# Shaping a nanobody interface against an IS110 family transposase

The target, from an IS110 family transposase of Chryseobacterium tructae: MRQKYVIGIDISKSKLDCAIMDSEYKIQCEQIIPNTEKGISSFLKGILKLLKITKEDLLICCENTGIYNRPLEKFLFKNQSICFGWNILLKIKKSSQ

The starting binder, a nanobody (VHH): QVQLVESGGGLVQPGGSLRLSCAASGFTYSPLQMGWYRQAPGKQRELVARFIWGGNTDYADSVKGRFTISGDNAKNTVYLQMNSLKPEDTAVYYCNAIRAVNIAELEVDDYWGQGTQVTVSS

Here is the predicted structure of the unmutated complex.
């Protein structure tokens, strides 16, 4: 089953640059959040409520796998119903341009 | 700046149909949600239908099966097809759009149209 939304994440030491896209990869909004497990969790809860979706409706994509991935990895381990893919973000950006 | 423009209201007999349109302009990205609310004389404004970009729709119980909301992403426009209209559907119908400000805090900007009158009368 295809996800309804894609969240593209660019990871930095202290922050995550997030883009929320629809199933056609059109950007709906962009936000910068703290690179912490709590920051990611609060952001995700907000998305589920605002879009009236479940975790199964999301795909999270991350382009960069540097050493700052740990808060996201911990979050994903606790939330295994969320689909996740590495290095998909570059493909999505090309398609939206 | 940001504008919501409603159209399609009017006078119709019970059992008739109307189609409302709401065109959004001035947004950098499409709104996260668009929807229709209505307010009858002497009543509080109430949700009629909500369109969430990317899939989900939501309806008031009183209109389920009779009203259908749909969207055209290319035009940033939502439509409300209203069938089997009843005198109780008489109200001013307002378009609403929501842009996210801070998702983690559920902070949003609300935008409202000026409303379009729907009158169902025998």
């Amino acid at each position: 089953m295809r996800q309804k939304y894609v969240i593209g994440i660019d990871i930095s030491k202290s922050k995550l640059d997030c883009a929320i896209m629809d199933s056609e990869y059109k950007i709906q909004c962009e936000q910068i959040i703290p690179n912490t497990e709590k920051g990611i969790s609060s952001f995700l809860k907000g998305i589920l409520k605002l879009l009236k979706i479940t975790k199964e409706d999301l795909l999270i994509c991350c382009e960069n796998t540097g050493i700052y991935n740990r808060p996201l990895e911990k979050f994903l381990f606790k939330n295994q119903s969320i689909c996740f893919g590495w290095n998909i973000l570059l493909k999505i950006k090309k398609s939206s341009q | 700046q940001v504008q919501l423009v409603e159209s399609g209201g009017g006078l119709v007999q019970p059992g008739g149909s109307l189609r409302l349109s709401c065109a959004a302009s001035g947004f950098t990205y499409s709104p996260l949600q668009m929807g229709w609310y209505r307010q009858a004389p002497g009543k509080q404004r109430e949700l009629v239908a909500r369109f969430i970009w990317g899939g989900n729709t939501d309806y008031a119980d009183s209109v389920k099966g009779r009203f259908t909301i749909s969207g055209d992403n290319a035009k940033n426009t939502v439509y409300l097809q209203m069938n089997s209209l009843k005198p109780e559907d008489t109200a001013v119908y307002y378009c609403n759009a929501i842009r996210a400000v801070n998702i983690a805090e559920l902070e949003v900007d609300d935008y409202w149209g000026q409303g379009t009158q729907v009158t169902v009368s025998s």

The site pairs a target strand, around Gln28 to Gln31, with a helix carrying Phe43, Gly46, Ile47, Leu50 and Leu51. At the start, the binder's CDR1 loop touches both, CDR2 lies near target Tyr5, Leu51 and Lys52, and CDR3 covers the helix and hydrogen-bonds to target Gln31. Residues are numbered sequentially along each chain, without an antibody scheme.

All structures and outcomes here are computed predictions, and none comes from a binding experiment. Each variant is compared with the parent sequence, the best design up to that point.

## CDR2 at the end of the helix

What I52L does to predicted binding is strengthen it. Binder Ile52 rests against target Leu51 and Lys52, whereas leucine keeps only Leu51. Around it, binder Arg50 now meets target Lys52, binder Trp53 reaches target Asp22, and the backbone hydrogen bond to target Tyr5 passes from binder Trp53 to Gly54. Binder Gln33 loses its hydrogen bond to target Leu50, and binder Asp58 its salt bridge to target Lys52. Moving the side-chain branch away from the backbone may let the loop settle better. I52L is carried forward.

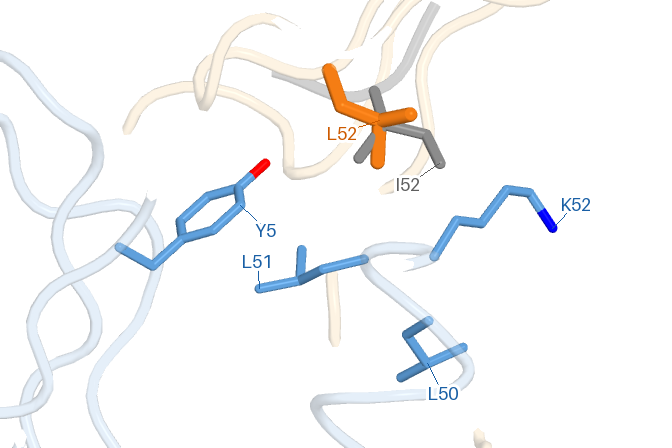
I52L, with the old side chain in gray, the new one in orange, and target Tyr5, Leu50, Leu51 and Lys52 in blue. These views use one predicted model apiece and draw its polar contacts as dashes; the discussion ignores those that don't recur across predictions.

## Aromatic residues facing the strands

Y29V leaves the binder's modelled hold on the target far looser than the parent sequence's. Binder Tyr29 lies along target Ile27 to Glu30 and hydrogen-bonds to Glu30. Valine reaches only Ile27 and Gln28. Binder Leu32 and Ile103 gain some contact with the strand, but apparently too little to replace a long side chain with a polar tip.

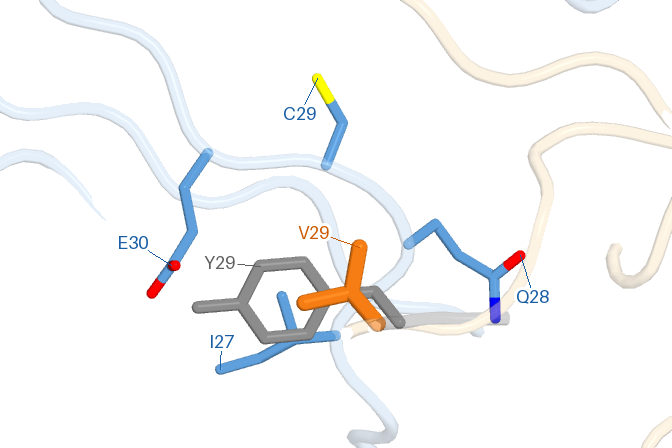
Y29V beside target Ile27, Gln28, Cys29 and Glu30.

If W53L is introduced, the predicted verdict for binding is severe impairment. Binder Trp53 lies against target Asp22 and Gln28; leucine keeps Gln28 but trades Asp22 for target Tyr5. Binder Asn73, in the framework, loses hydrogen bonds to target Asp22 and Glu24. Binder Arg50 also leaves target Lys52, although binder Asp58 regains its salt bridge there. The broad indole ring may help seat this whole side of the nanobody.

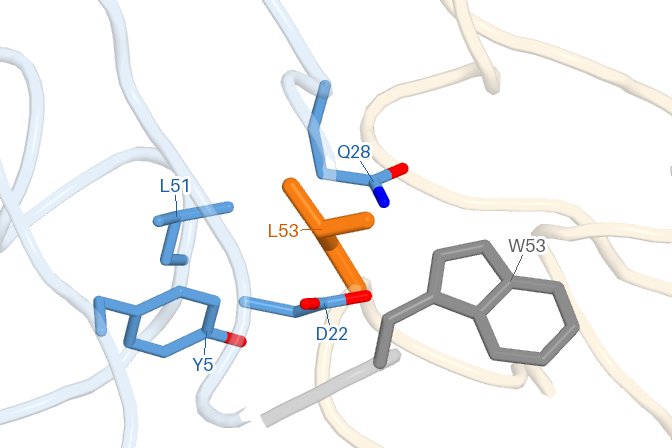
W53L among target Tyr5, Asp22, Gln28 and Leu51.

## CDR1 between strand and helix

Under L32N, predicted affinity for the target goes down sharply. Binder Leu32 nestles against target Leu50 and Leu51, while the asparagine variant cannot be placed reliably, so its contacts are unknown. A likely reason is that an amide gives up water on burial and finds no hydrogen-bonding partner among leucine side chains.

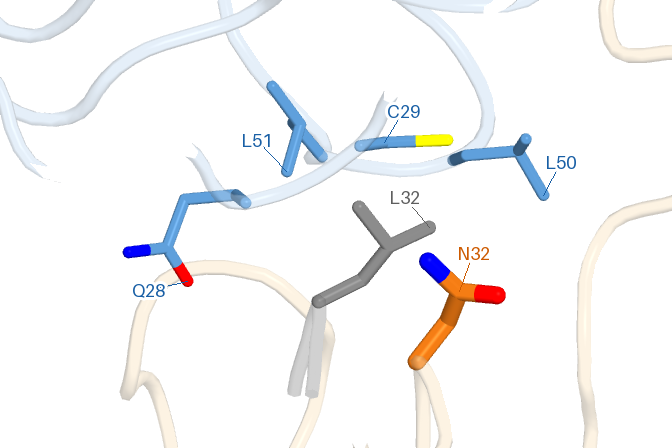
L32N with target Gln28, Cys29, Leu50 and Leu51.

The computed effect of P31M is to weaken binding greatly. Binder Pro31 only grazes target Gln28, and with methionine no dependable arrangement of the complex emerges. So slight a contact does not explain the loss. Proline restricts the backbone, and may be holding CDR1 in a shape that presents its neighbours to the target.

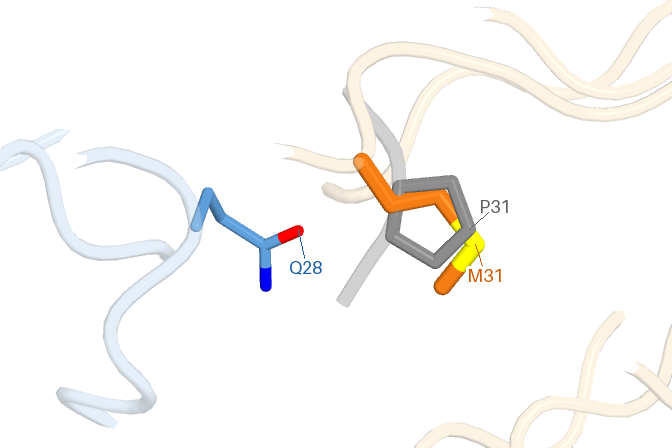
P31M next to target Gln28.

P31D leaves the predicted grip much looser than that of the parent sequence. The light touch of binder Pro31 on target Gln28 again gives way to an uncertain binding mode. Aspartate is short and charged where methionine is long and nonpolar, so their shared result suggests that losing proline is what matters.

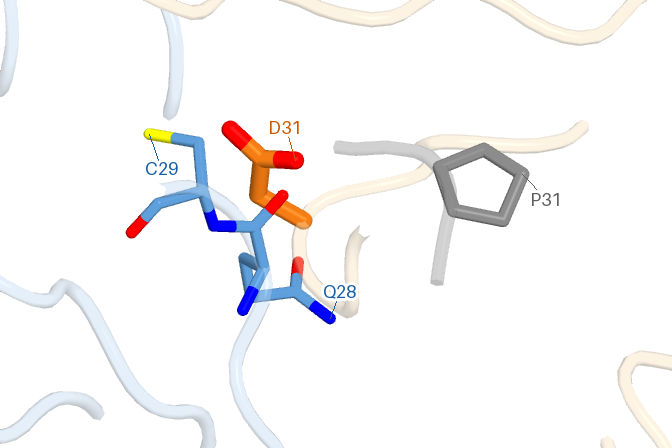
P31D near target Gln28 and Cys29, with the variant laid onto the parent sequence's pose.

## CDR3 beside target Leu50

With V108M, the expected verdict is a large impairment of binding. Both valine and methionine touch target Leu50. Elsewhere, binder Ile103 gains target Ile20 and Cys29, while binder Tyr29 and Ala100 lose Cys29. The longer side chain may nudge CDR3 out of place, though these modest shifts do not clearly account for the size of the effect.

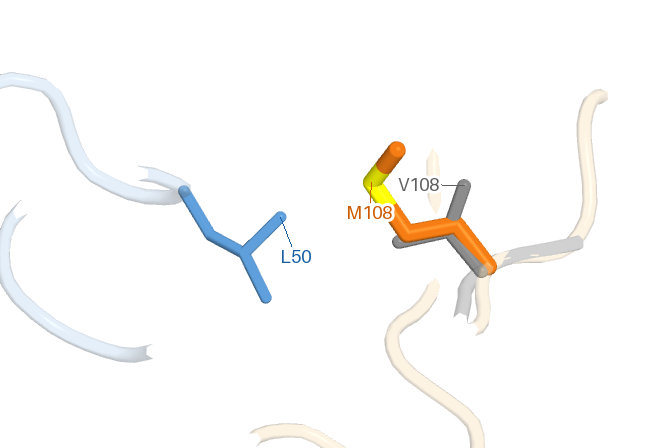
V108M alongside target Leu50.

## CDR2 near target Tyr5

Under N56Q, computed affinity goes up. Binder Asn56 hydrogen-bonds to target Lys4 and the backbone of target Lys52. Glutamine bonds instead to target Tyr5 and the backbone of target Leu51, and lies against target Tyr5 and Ile53. An extra methylene seems to carry the same amide to a better-fitting spot, outweighing binder Tyr29's lost contact with target Cys29. N56Q joins I52L in the parent sequence.

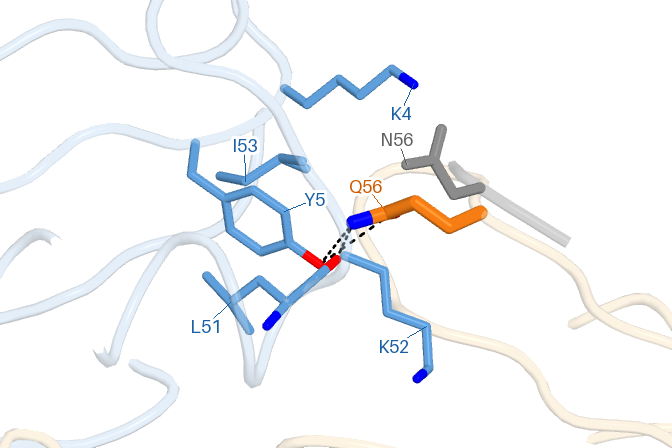
N56Q with target Lys4, Tyr5, Leu51, Lys52 and Ile53.

## Around target Lys26 and Gln28

What S30N does to predicted binding is leave it about as it is. Binder Ser30 hydrogen-bonds to target Lys26 and pairs backbone to backbone with target Ile27. Asparagine merely brushes these residues and target Asp22 and Gln28. The serine's bonds may bring little net gain, as often happens where water competes. The parent sequence keeps serine.

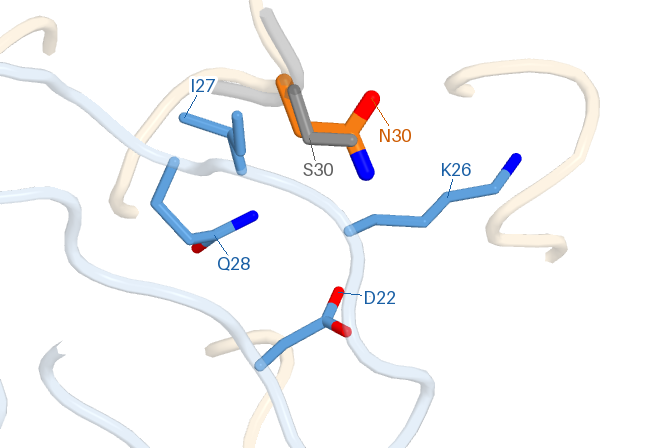
S30N near target Asp22, Lys26, Ile27 and Gln28.

W53K makes the modelled hold on the target far looser. Lysine hydrogen-bonds to target Gln28, but loses tryptophan's packing and forms no salt bridge with target Asp22. Binder Arg50 and Leu52 come away from target Lys52 and Leu51, and binder Gln56 loses its bond to target Tyr5. New CDR3 contacts do not compensate. A flexible, charged chain probably cannot support CDR2 as a rigid ring does.

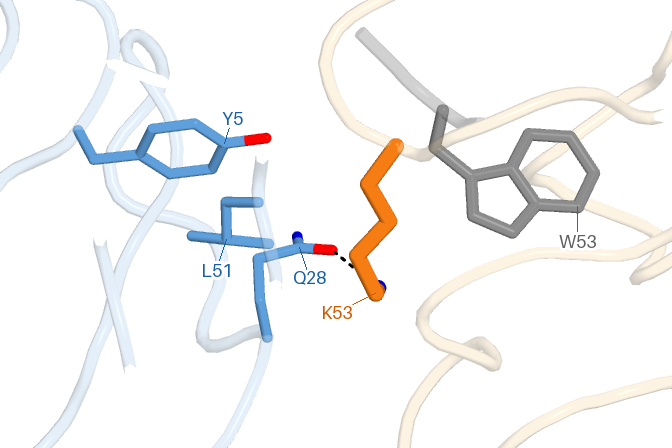
W53K with target Tyr5, Gln28 and Leu51, with the old binder laid onto the new pose.

## The nonpolar face of the helix

If I103W is introduced, binding is predicted to be badly impaired. Binder Ile103 sits between target Cys29 and Gln31 on the strand and Phe43, Gly46, Ile47 and Leu50 on the helix. Tryptophan loses Gly46 and reaches further, to target Ile20 and Leu51. Despite other gains, binder Arg50, Leu52 and Gln56 lose the same contacts as with W53K. The extra bulk plausibly shifts the binder at CDR2's expense, so a side chain can touch more while the whole fits less well.

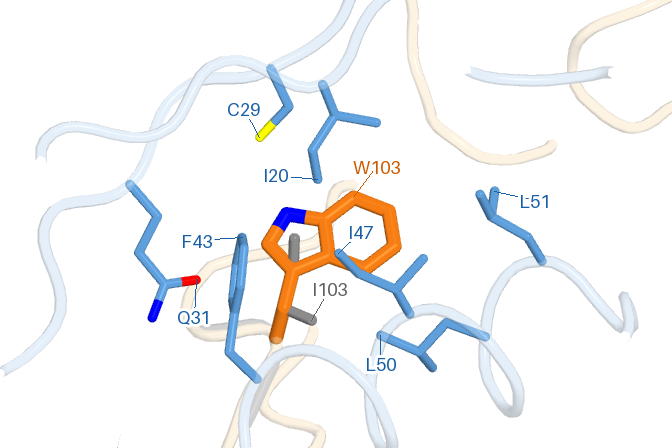
I103W among target Ile20, Cys29, Gln31, Phe43, Ile47, Leu50 and Leu51.

Under L32M, expected affinity falls steeply. In the current parent sequence, binder Leu32 touches target Gln28 and Leu51; with methionine, the binder's position is too uncertain to read. Since both polar asparagine and nonpolar methionine fare poorly, this position appears to need leucine's branched shape as well as its hydrophobicity.

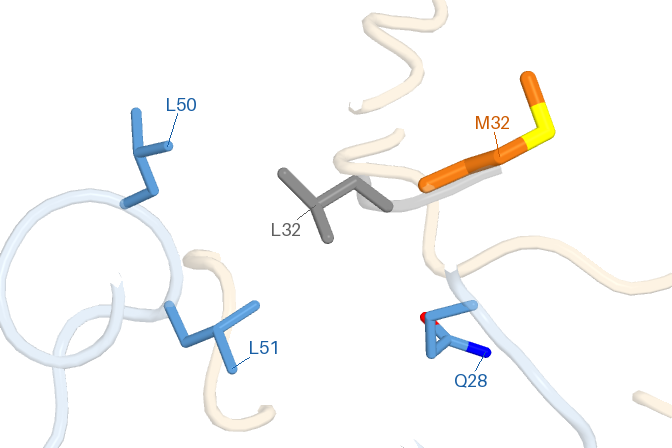
L32M near target Gln28, Leu50 and Leu51, with the variant superposed on the parent sequence's pose.

## Along the strand from Gln28 to Glu30

What Y29R does to modelled binding is weaken it. Arginine keeps tyrosine's contacts with target Ile27, Gln28 and Glu30, and replaces the hydrogen bond to Glu30 with a salt bridge. At target Gln31, binder Val101 loses its backbone hydrogen bond and binder Ile103 its packing, while binder Asn102 gains a bond. Reaching Glu30 may explain why arginine costs less than valine did, but the flat ring seems to suit the strand better.

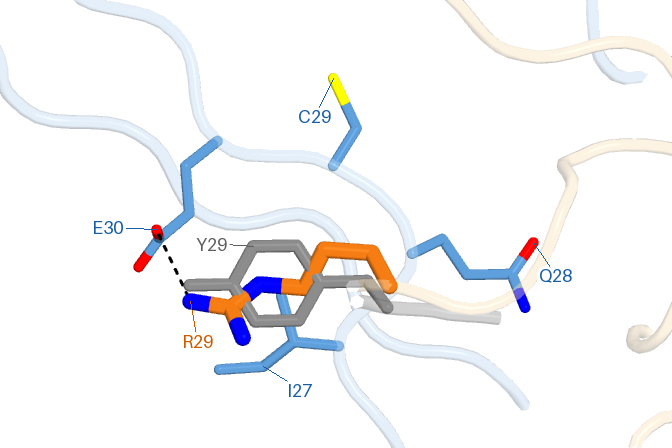
Y29R along target Ile27, Gln28, Cys29 and Glu30.

W53I leaves the predicted hold much looser than in the parent sequence. Isoleucine touches target Tyr5, Gln28 and Leu51 but misses target Asp22, and binder Arg50, Leu52 and Gln56 again lose contacts. Leucine, lysine and isoleucine all give up the packing against Asp22, which suggests that the indole's breadth matters more than nonpolar character alone.

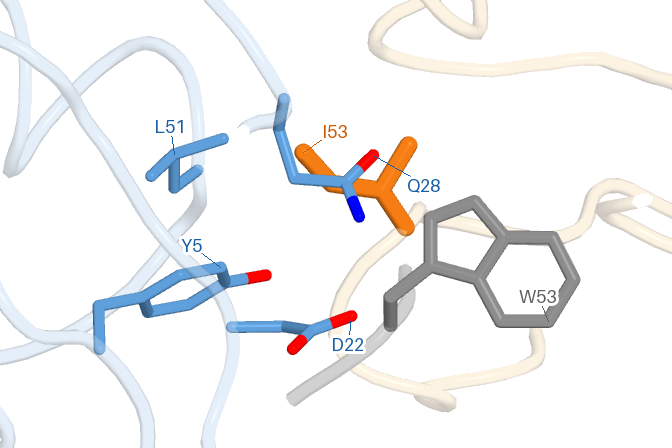
W53I beside target Tyr5, Asp22, Gln28 and Leu51.

For P31L, the computed verdict is again heavy impairment. Binder Pro31 scarcely meets target Gln28, and the leucine variant yields no trustworthy placement. With methionine, aspartate and leucine all faring alike, a role for proline in loop shape remains the simplest inference.

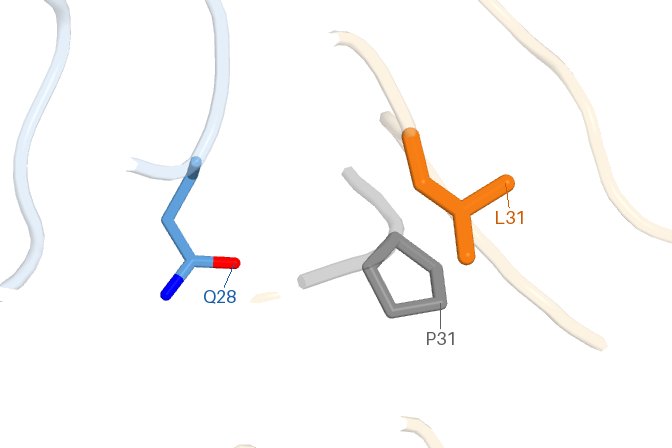
P31L near target Gln28.

## CDR3 around target Gln31

Under I103V, predicted affinity holds roughly steady. Valine keeps isoleucine's backbone hydrogen bond to target Gln31 and its contacts with the helix. It loses target Cys29, and binder Val108 slips off target Leu50. The position seems to tolerate a slightly smaller branched residue much better than a bulky ring. The parent sequence retains isoleucine.

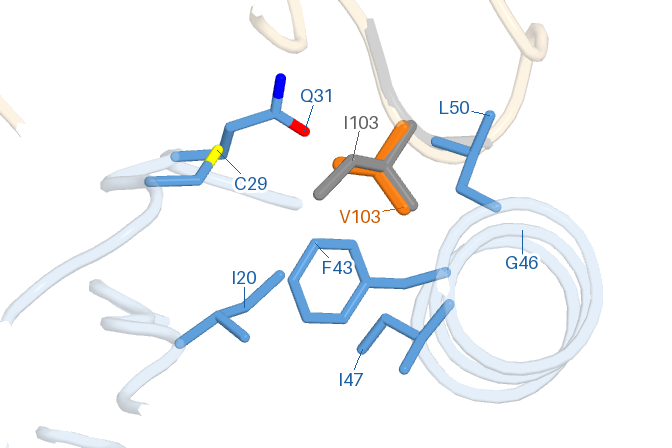
I103V among target Ile20, Cys29, Gln31, Phe43, Gly46, Ile47 and Leu50.

The expected effect of V101L is to weaken binding. Binder Val101 hydrogen-bonds through its backbone to target Gln31, whereas leucine makes no lasting contact, and binder Ala100 parts from target Cys29. Valine's branch close to the main chain favours an extended conformation, which may be what aligns that bond. The edit is dropped.

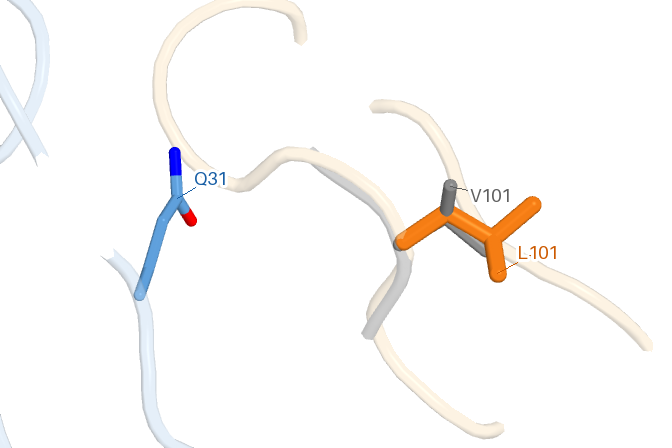
V101L next to target Gln31.

## The whole interface

The best design carries I52L and N56Q. It is predicted to bind better than the starting nanobody, and its interface is modelled with confidence.

Its sequence: QVQLVESGGGLVQPGGSLRLSCAASGFTYSPLQMGWYRQAPGKQRELVARFLWGGQTDYADSVKGRFTISGDNAKNTVYLQMNSLKPEDTAVYYCNAIRAVNIAELEVDDYWGQGTQVTVSS

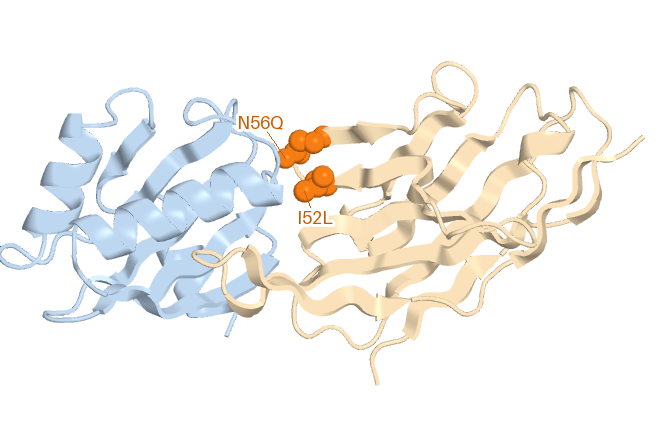
The final complex, with the target in pale blue, the binder in pale orange, and the side chains changed by I52L and N56Q as orange spheres.

## What this target wants from a binder

In CDR1, the predictions favour tyrosine at binder position 29 to lie along the strand and reach target Glu30, proline at 31, probably for loop shape, and leucine at 32 against target Leu51. In CDR2, they favour leucine at 52, also against target Leu51, a broad tryptophan at 53 spanning target Asp22 and Gln28, and glutamine at 56, long enough to bond with target Tyr5 and the Leu51 backbone.

In CDR3, they favour compact, branched side chains: valine at 101, whose backbone bonds to target Gln31, isoleucine or valine at 103 between strand and helix, and valine at 108 on target Leu50.

The predictions argue against removing the binder's aromatic rings at 29 and 53, replacing its Pro31 or Leu32, and adding bulk at 101, 103 or 108. A new salt bridge or wider packing is not enough in these models when contacts elsewhere on the interface are lost.